The target is a LysR family transcriptional regulator from Bacillales, and the sequence here may be just one domain of it. The binder is a 113-residue nanobody, numbered sequentially along its chain rather than by an antibody scheme.

Target sequence: MEIKWLKTFIIAASYENFRQASEDLFLTQPAVSKHIQRLQQELGAELFKKKGKHIALTEAGRFFLPHAQKMVRAYEEGVGNFKLWKQGYNRKLTISES

Starting nanobody: QVQLQESGGGLVQAGGSLRLSCAASGNLLSILLVGWYRQAPGKEREFVAAINIFNETKYADSVKGRFTISRDNAKNTVYLQMNSLKPEDTAVYYCASLRRDYWGQGTQVTVSS

Folding the sequences together gives this model.
């Protein structure tokens, strides 16, 4: 499972539109569709359904959305907190003992 | 809802730097994509750079390596750091929300040779 698939799902769910999601993610529409397909394959469920010219979340999609958001937030917080720790660590290594 | 206001433009010599600011009224986190666009006299507006809520960025080829877009959610502001400026960068720079539904009034950047 790739974090980029989760990010794609979150944005696609927010707009209910793969074109708008692709613009926000700097991806092509086929790439957005591919990320969603790979995520659905891993979860064993469809997360979106067709609704006219738009898409809509399925029941599985509505269930998974808050979990996807938590996963991405935890990923970004973990990387961000590590970066801050590393900056503090590097400052301690460079601080003179004066 | 959320409005965007540009600042930081001015006159600068070629090779110089400027930092543009795009201040959001309200919560910047409600704006999923913020972009910078520019328009030179007699030309169409063109894409410069964009940043999404995941801090992923995209740049036009003409500014890649020279311009850096960033966002500071605590200050409700998006920045465009413009380095190694060229006379060809002279334009009115616009900050815009996701679907280009909201455009600011623009800030003039003039790069003298």
């Amino acid at each position: 499972m790739e974090i980029k698939w989760l990010k794609t799902f979150i944005i696609a769910a927010s707009y209910e539109n793969f074109r708008q999601a692709s613009e926000d993610l700097f991806l092509t529409q086929p790439a957005v569709s591919k990320h969603i397909q790979r995520l659905q394959q891993e979860l064993g469920a469809e997360l979106f359904k067709k609704k006219g010219k738009h898409i809509a979340l399925t029941e599985a999609g509505r269930f998974f959305l808050p979990h996807a958001q938590k996963m991405v937030r935890a990923y970004e917080e973990g990387v961000g907190n590590f970066k801050l720790w590393k900056q503090g660590y590097n400052r301690k290594l460079t601080i003179s003992e004066s | 809802q959320v409005q965007l206001q540009e600042s930081g433009g001015g006159l600068v010599q070629a090779g110089g730097s400027l930092r543009l600011s795009c201040a959001a009224s309200g919560n910047l986190l409600s704006i999923l994509l913020v972009g910078w666009y520019r328009q030179a006299p007699g030309k169409e507006r063109e894409f410069v750079a964009a940043i999404n809520i995941f801090n992923e960025t995209k740049y036009a080829d003409s500014v890649k390596g020279r311009f850096t877009i960033s966002r500071d959610n605590a200050k409700n502001t998006v920045y465009l750091q413009m380095n190694s400026l060229k006379p060809e960068d002279t334009a009115v720079y616009y900050c815009a929300s996701l679907r280009r539904d909201y455009w600011g009034q623009g800030t003039q950047v003039t790069v003298s040779s």

The site is mostly helical, comprising target residues K7, I10, I11, S14, Y15, Q20, E23, D24, L25, V72 and E76, plus F26 in a loop. The starting nanobody meets it through CDR1 and CDR2. Every structure and outcome below is computed by a model, with nothing measured in an assay. All mutations are in the binder, and each design is built on, and compared with, the best design so far.

Q: What does L33I+L98V do?

A: It scores below the starting design. Binder L33, in CDR1, lies against target D24 and F26, while L98 in CDR3 makes no consistent contact. Both replacements branch closer to the backbone, which may alter the fit, but the model cannot place this design reliably enough to show how.

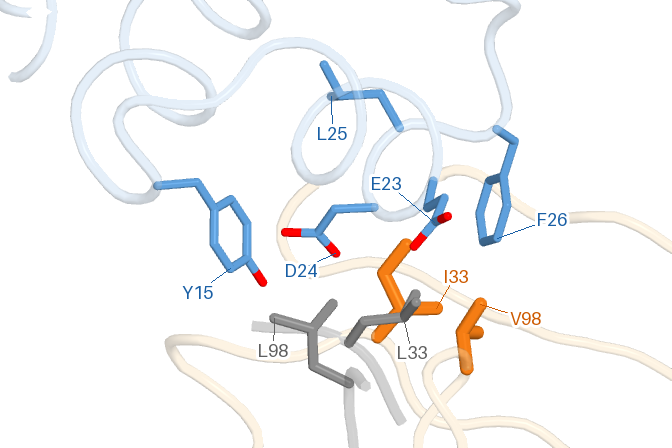
L33I+L98V near target D24 and F26, with old side chains in gray, new ones in orange and target residues in blue. Here and below, any dashes link polar atoms that lie close in one sampled model; some don't hold up in repeat predictions, and the text doesn't count them.

Q: How does N52H+L98M compare?

A: It is predicted to weaken binding greatly. Binder N52, in CDR2, hydrogen-bonds to the backbone of target D24 and touches F26. A histidine ring may be unable to reproduce that bond's geometry, though the binding arrangement is now uncertain and L98M could contribute.

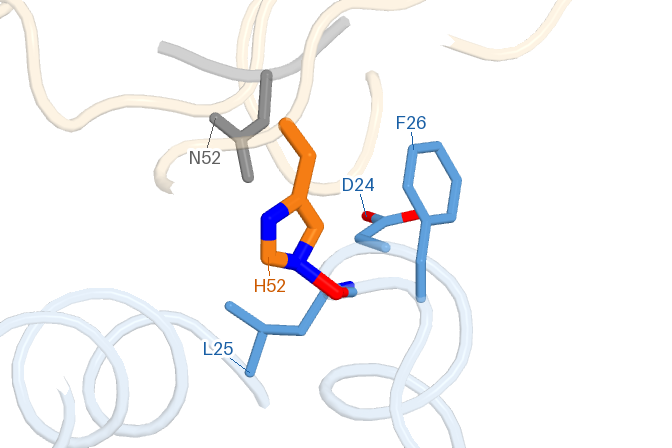
N52H beside target D24, L25 and F26.

Q: What about E56D+K58L, both in CDR2?

A: The pair scores below the starting design. Binder E56 forms a salt bridge with target K7, and both E56 and K58 rest on target F26. Aspartate keeps the charge but has less reach, and leucine replaces a flexible, charged chain with a branched one. Either could matter, and no dependable structure separates them.

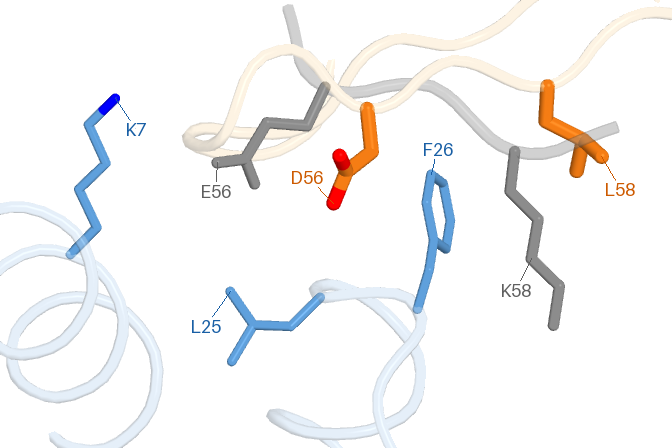
E56D+K58L near target K7, L25 and F26.

Q: What happens with F54I+R99Y?

A: Predicted binding weakens. Binder F54, in CDR2, nestles among target K7, I10, I11 and V72, whereas R99 in CDR3 only grazes target Q20. Isoleucine is still hydrophobic but may cover less of this patch than a ring does. That remains an inference, since the docking is unclear and R99 changes too.

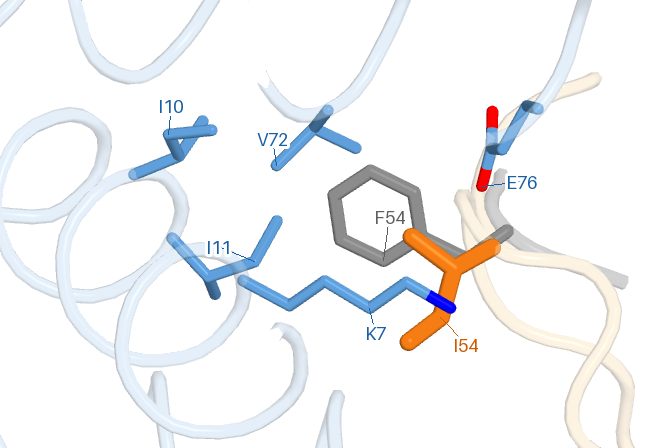
F54I, laid onto the earlier design's pose, with target K7, I10, I11, V72 and E76.

Q: What is the effect of L28I alone?

A: It scores above the starting design and becomes the best design so far. Neither leucine nor isoleucine at this CDR1 position keeps a steady hold on the target, so contacts do not explain the gain. An effect on loop shape is possible.

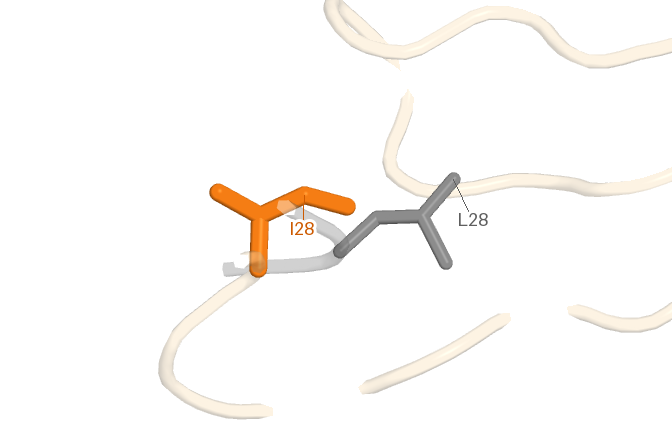
L28I, with the old binder laid onto the new pose and no target residue close enough to draw.

Q: With I28 in place, how does N52Q+L98A fare?

A: It scores far below the best design so far, in which binder N52 bonds to the target D24 backbone and L98 now touches target E23. Glutamine carries the same amide one carbon farther out, perhaps overshooting its partner, and alanine removes most of the leucine side chain. The resulting complex is too uncertain to check either idea.

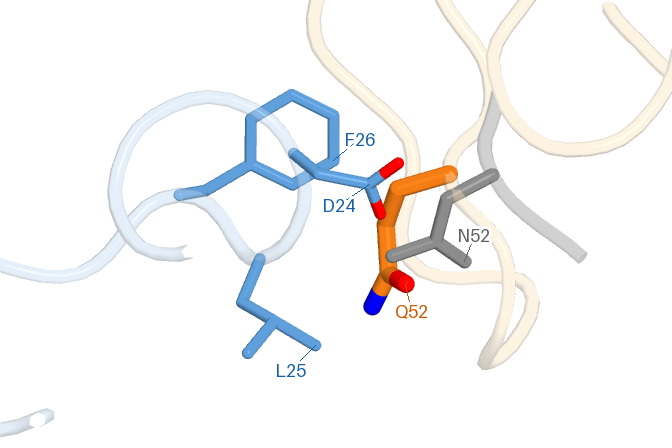
N52Q, laid onto the earlier design's pose, near target D24, L25 and F26.

Q: What does R100Q do by itself?

A: The model predicts much weaker binding. Binder R100, in CDR3, has no regular contact with the target, yet replacing it leaves the design without a convincing placement. The mutation removes a positive charge, but the contacts offer no explanation.

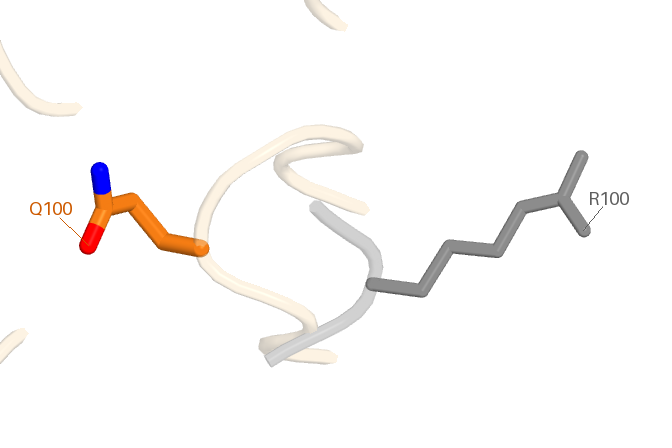
R100Q, laid onto the earlier design's pose, with no target residue close enough to draw.

Q: Where does L32H+K58V land?

A: It scores below the best design so far. Binder L32, in CDR1, leans on target Y15, and K58 on target F26. Histidine's rigid ring may fit awkwardly, or valine may be too short to reach F26. The model settles on no clear arrangement that would tell us which.

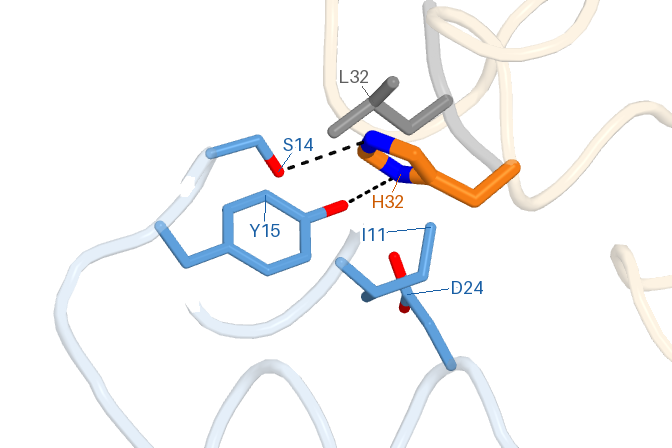
L32H near target I11, S14, Y15 and D24.

Q: And L32N+R100Q?

A: This pair is predicted to strengthen binding, and both mutations are carried forward. Where binder L32 only touched target Y15, N32 sits against I11 and Y15 and hydrogen-bonds to S14 and Y15. Binder R99 also gains contact with target Q20 and salt bridges to E23 and D24, while Q100 makes no steady contact.

Because R100Q alone scores far lower on the same parent, L32N is what makes the difference. Its small amide seems well matched to the nearby serine and tyrosine.

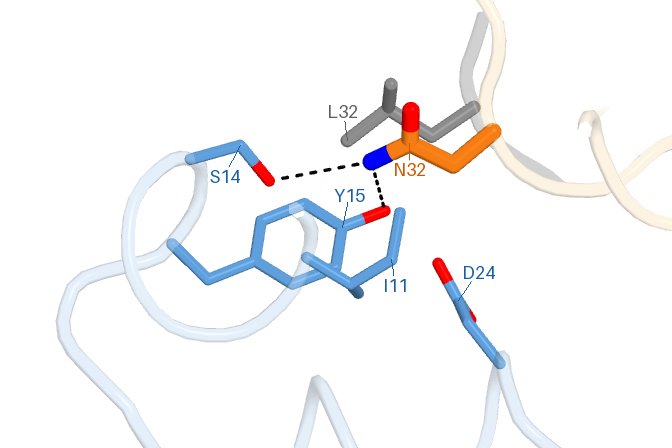
L32N with target I11, S14, Y15 and D24.

Q: How does N52V+I53S change the prediction?

A: It scores far below the best design so far. In CDR2, valine has no polar side-chain group to replace the bond from N52 to the target D24 backbone. Serine gives up the hydrophobic bulk that I53 sets against target I11. Both losses are plausible causes, though no trustworthy structure confirms them.

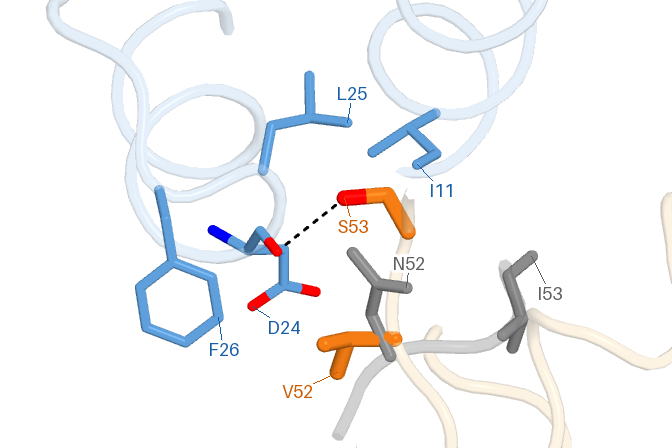
N52V+I53S near target I11, D24, L25 and F26.

Q: What comes of F54T+K58E?

A: Predicted binding falls sharply. Binder F54 at this stage covers target K7, I10, I11, L25 and V72, a largely nonpolar surface that a small, polar threonine would probably leave exposed. K58E also reverses the charge next to target F26. With the placement unresolved, neither mutation can be singled out.

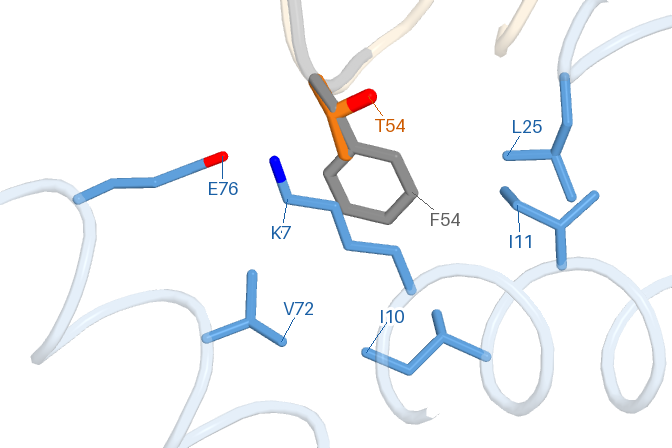
F54T, laid onto the earlier design's pose, among target K7, I10, I11, L25, V72 and E76.

Q: What do the CDR1 mutations L29R+V34L do?

A: Together they score above the best design so far, and both are kept. Neither position touches the target consistently, before or after. Elsewhere, binder R99 gains a hydrogen bond to the backbone of target Q20. The pair may subtly reposition the loops, but their own contacts do not account for the result.

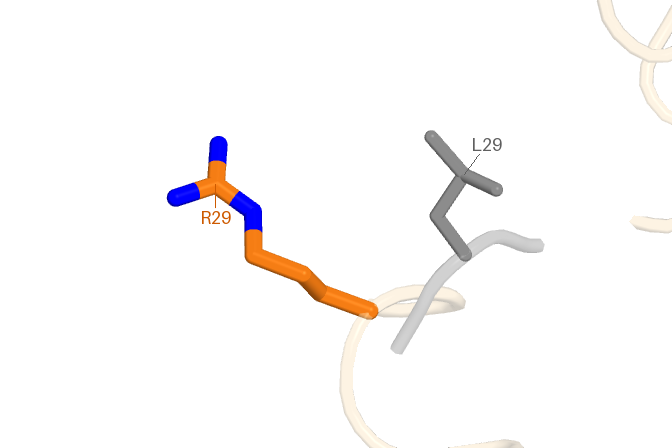
L29R, with no target residue close enough to draw.

Q: How about L33M+N52M?

A: This design is predicted to bind much more weakly. Binder L33 lies on target D24 and F26, and N52 bonds to the D24 backbone. Methionine could offer nonpolar contact at either position, but cannot donate a hydrogen bond as asparagine does. The model finds no reliable fit, as with the other designs that replace N52, all of which carry a second mutation.

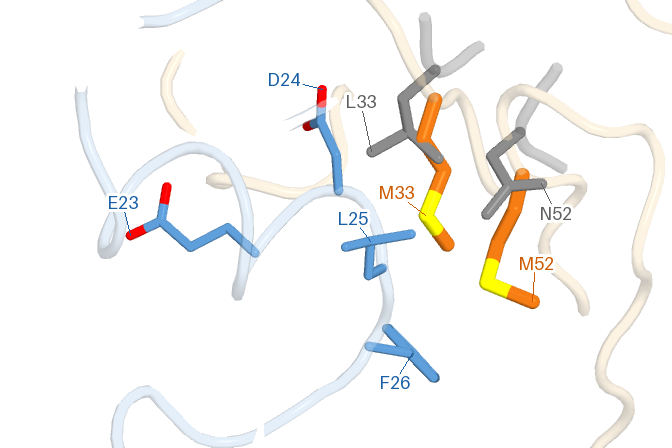
L33M+N52M near target E23, D24, L25 and F26.

Q: What is the outcome of N32K+F54Y?

A: It scores far below the best design so far. Binder K32 merely brushes target I11, S14, Y15 and D24, losing the hydrogen bonds of N32. Y54 still meets target K7, I11 and L25, but no longer I10 or V72. Binder R99 loses its hold on target Q20, although N52 regains contact with F26. Lysine may be too long for its spot, and tyrosine's hydroxyl may be unwelcome in the hydrophobic patch.

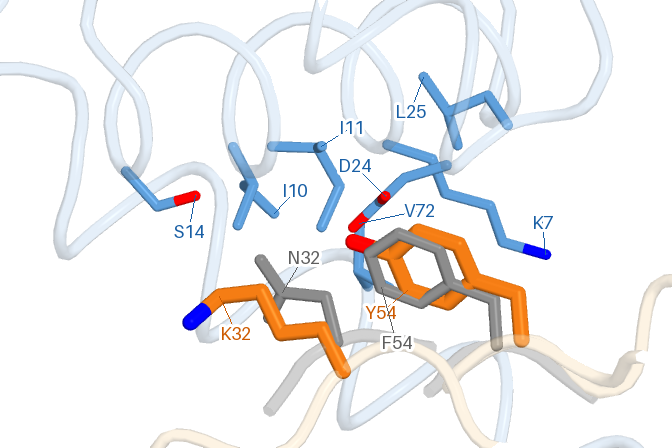
N32K+F54Y with target K7, I10, I11, S14, D24, L25 and V72.

Q: What does N32V+R99Q do?

A: A large loss of binding is predicted. Valine cannot make the side-chain hydrogen bonds that binder N32 offers target S14 and Y15. Binder R99 hydrogen-bonds to target Y15 and the Q20 backbone and pairs with acidic E23 and D24, and the shorter, neutral glutamine cannot form salt bridges. The design's position on the target is uncertain, so each mutation's share is unknown.

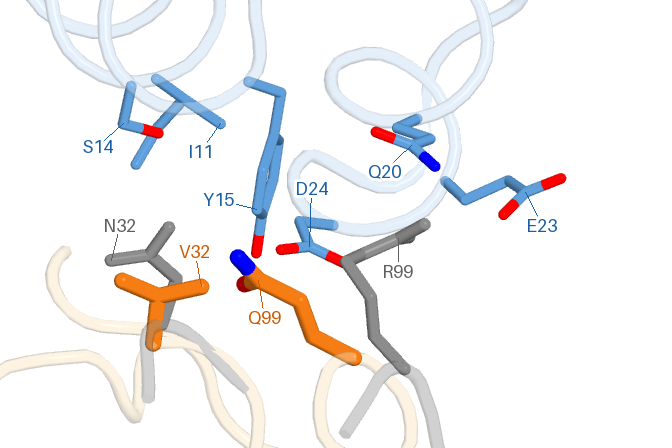
N32V+R99Q, laid onto the earlier design's pose, near target I11, S14, Y15, Q20, E23 and D24.

Q: How does L33T+T57Q fare?

A: It scores above the best design so far, and both mutations are kept. Binder T33 retains leucine's contact with target F26 and adds a hydrogen bond to D24, while position 57 in CDR2 only skims F26 either way. Binder L98 gains contact with target E23 and D24, and F54 loses L25. A hydroxyl plausibly suits the aspartate better than leucine does, though L33T is not tested alone.

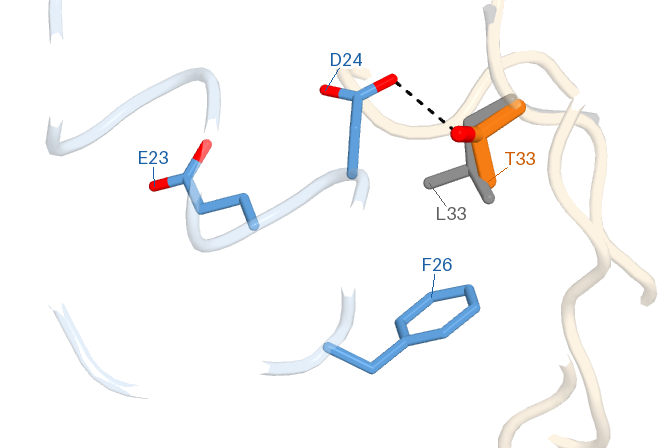
L33T beside target E23, D24 and F26.

That design is the best overall. It carries L28I+L29R+L32N+L33T+V34L+T57Q+R100Q, scores far above the start and has a confidently modelled interface.

Final nanobody: QVQLQESGGGLVQAGGSLRLSCAASGNIRSINTLGWYRQAPGKEREFVAAINIFNEQKYADSVKGRFTISRDNAKNTVYLQMNSLKPEDTAVYYCASLRQDYWGQGTQVTVSS

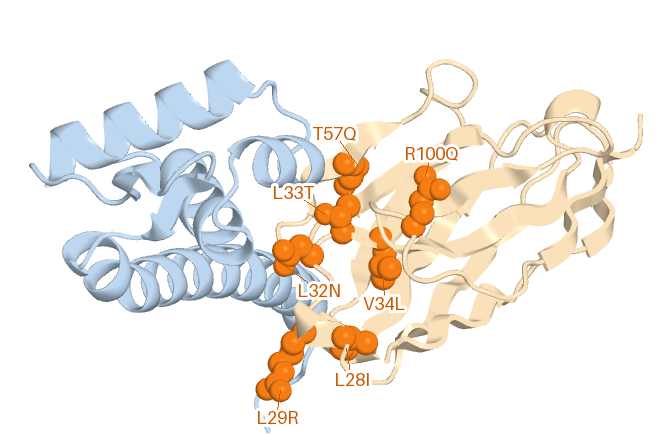
The final complex, with the target in pale blue, the binder in pale orange and side chains that differ from the start as orange spheres.

Q: What does this target want from a binder?

A: The predictions favor hydrophobic contact on one part of the site and well-placed polar groups on the other. Binder F54 supplies a nonpolar ring against target K7, I10, I11 and V72, with I53 alongside on I11. Binder T33, A50, E56 and K58 surround target F26.

On the polar side, small hydrogen-bonding residues are favored: in the final model, binder N32 bonds to target Y15, T33 to D24, and N52 to the D24 backbone. Binder R99 provides a long, positive side chain that reaches target Y15, Q20, E23 and D24, with L98 resting against the acidic pair.

The predictions argue against replacing N52 or R99, putting smaller or more polar residues at 54, shortening K58, or using histidine, lysine or valine at 32. These warnings come from paired mutations, so each is provisional. Positions away from the interface also deserve testing, since L28I and R100Q each shift predicted binding without any steady contact of their own.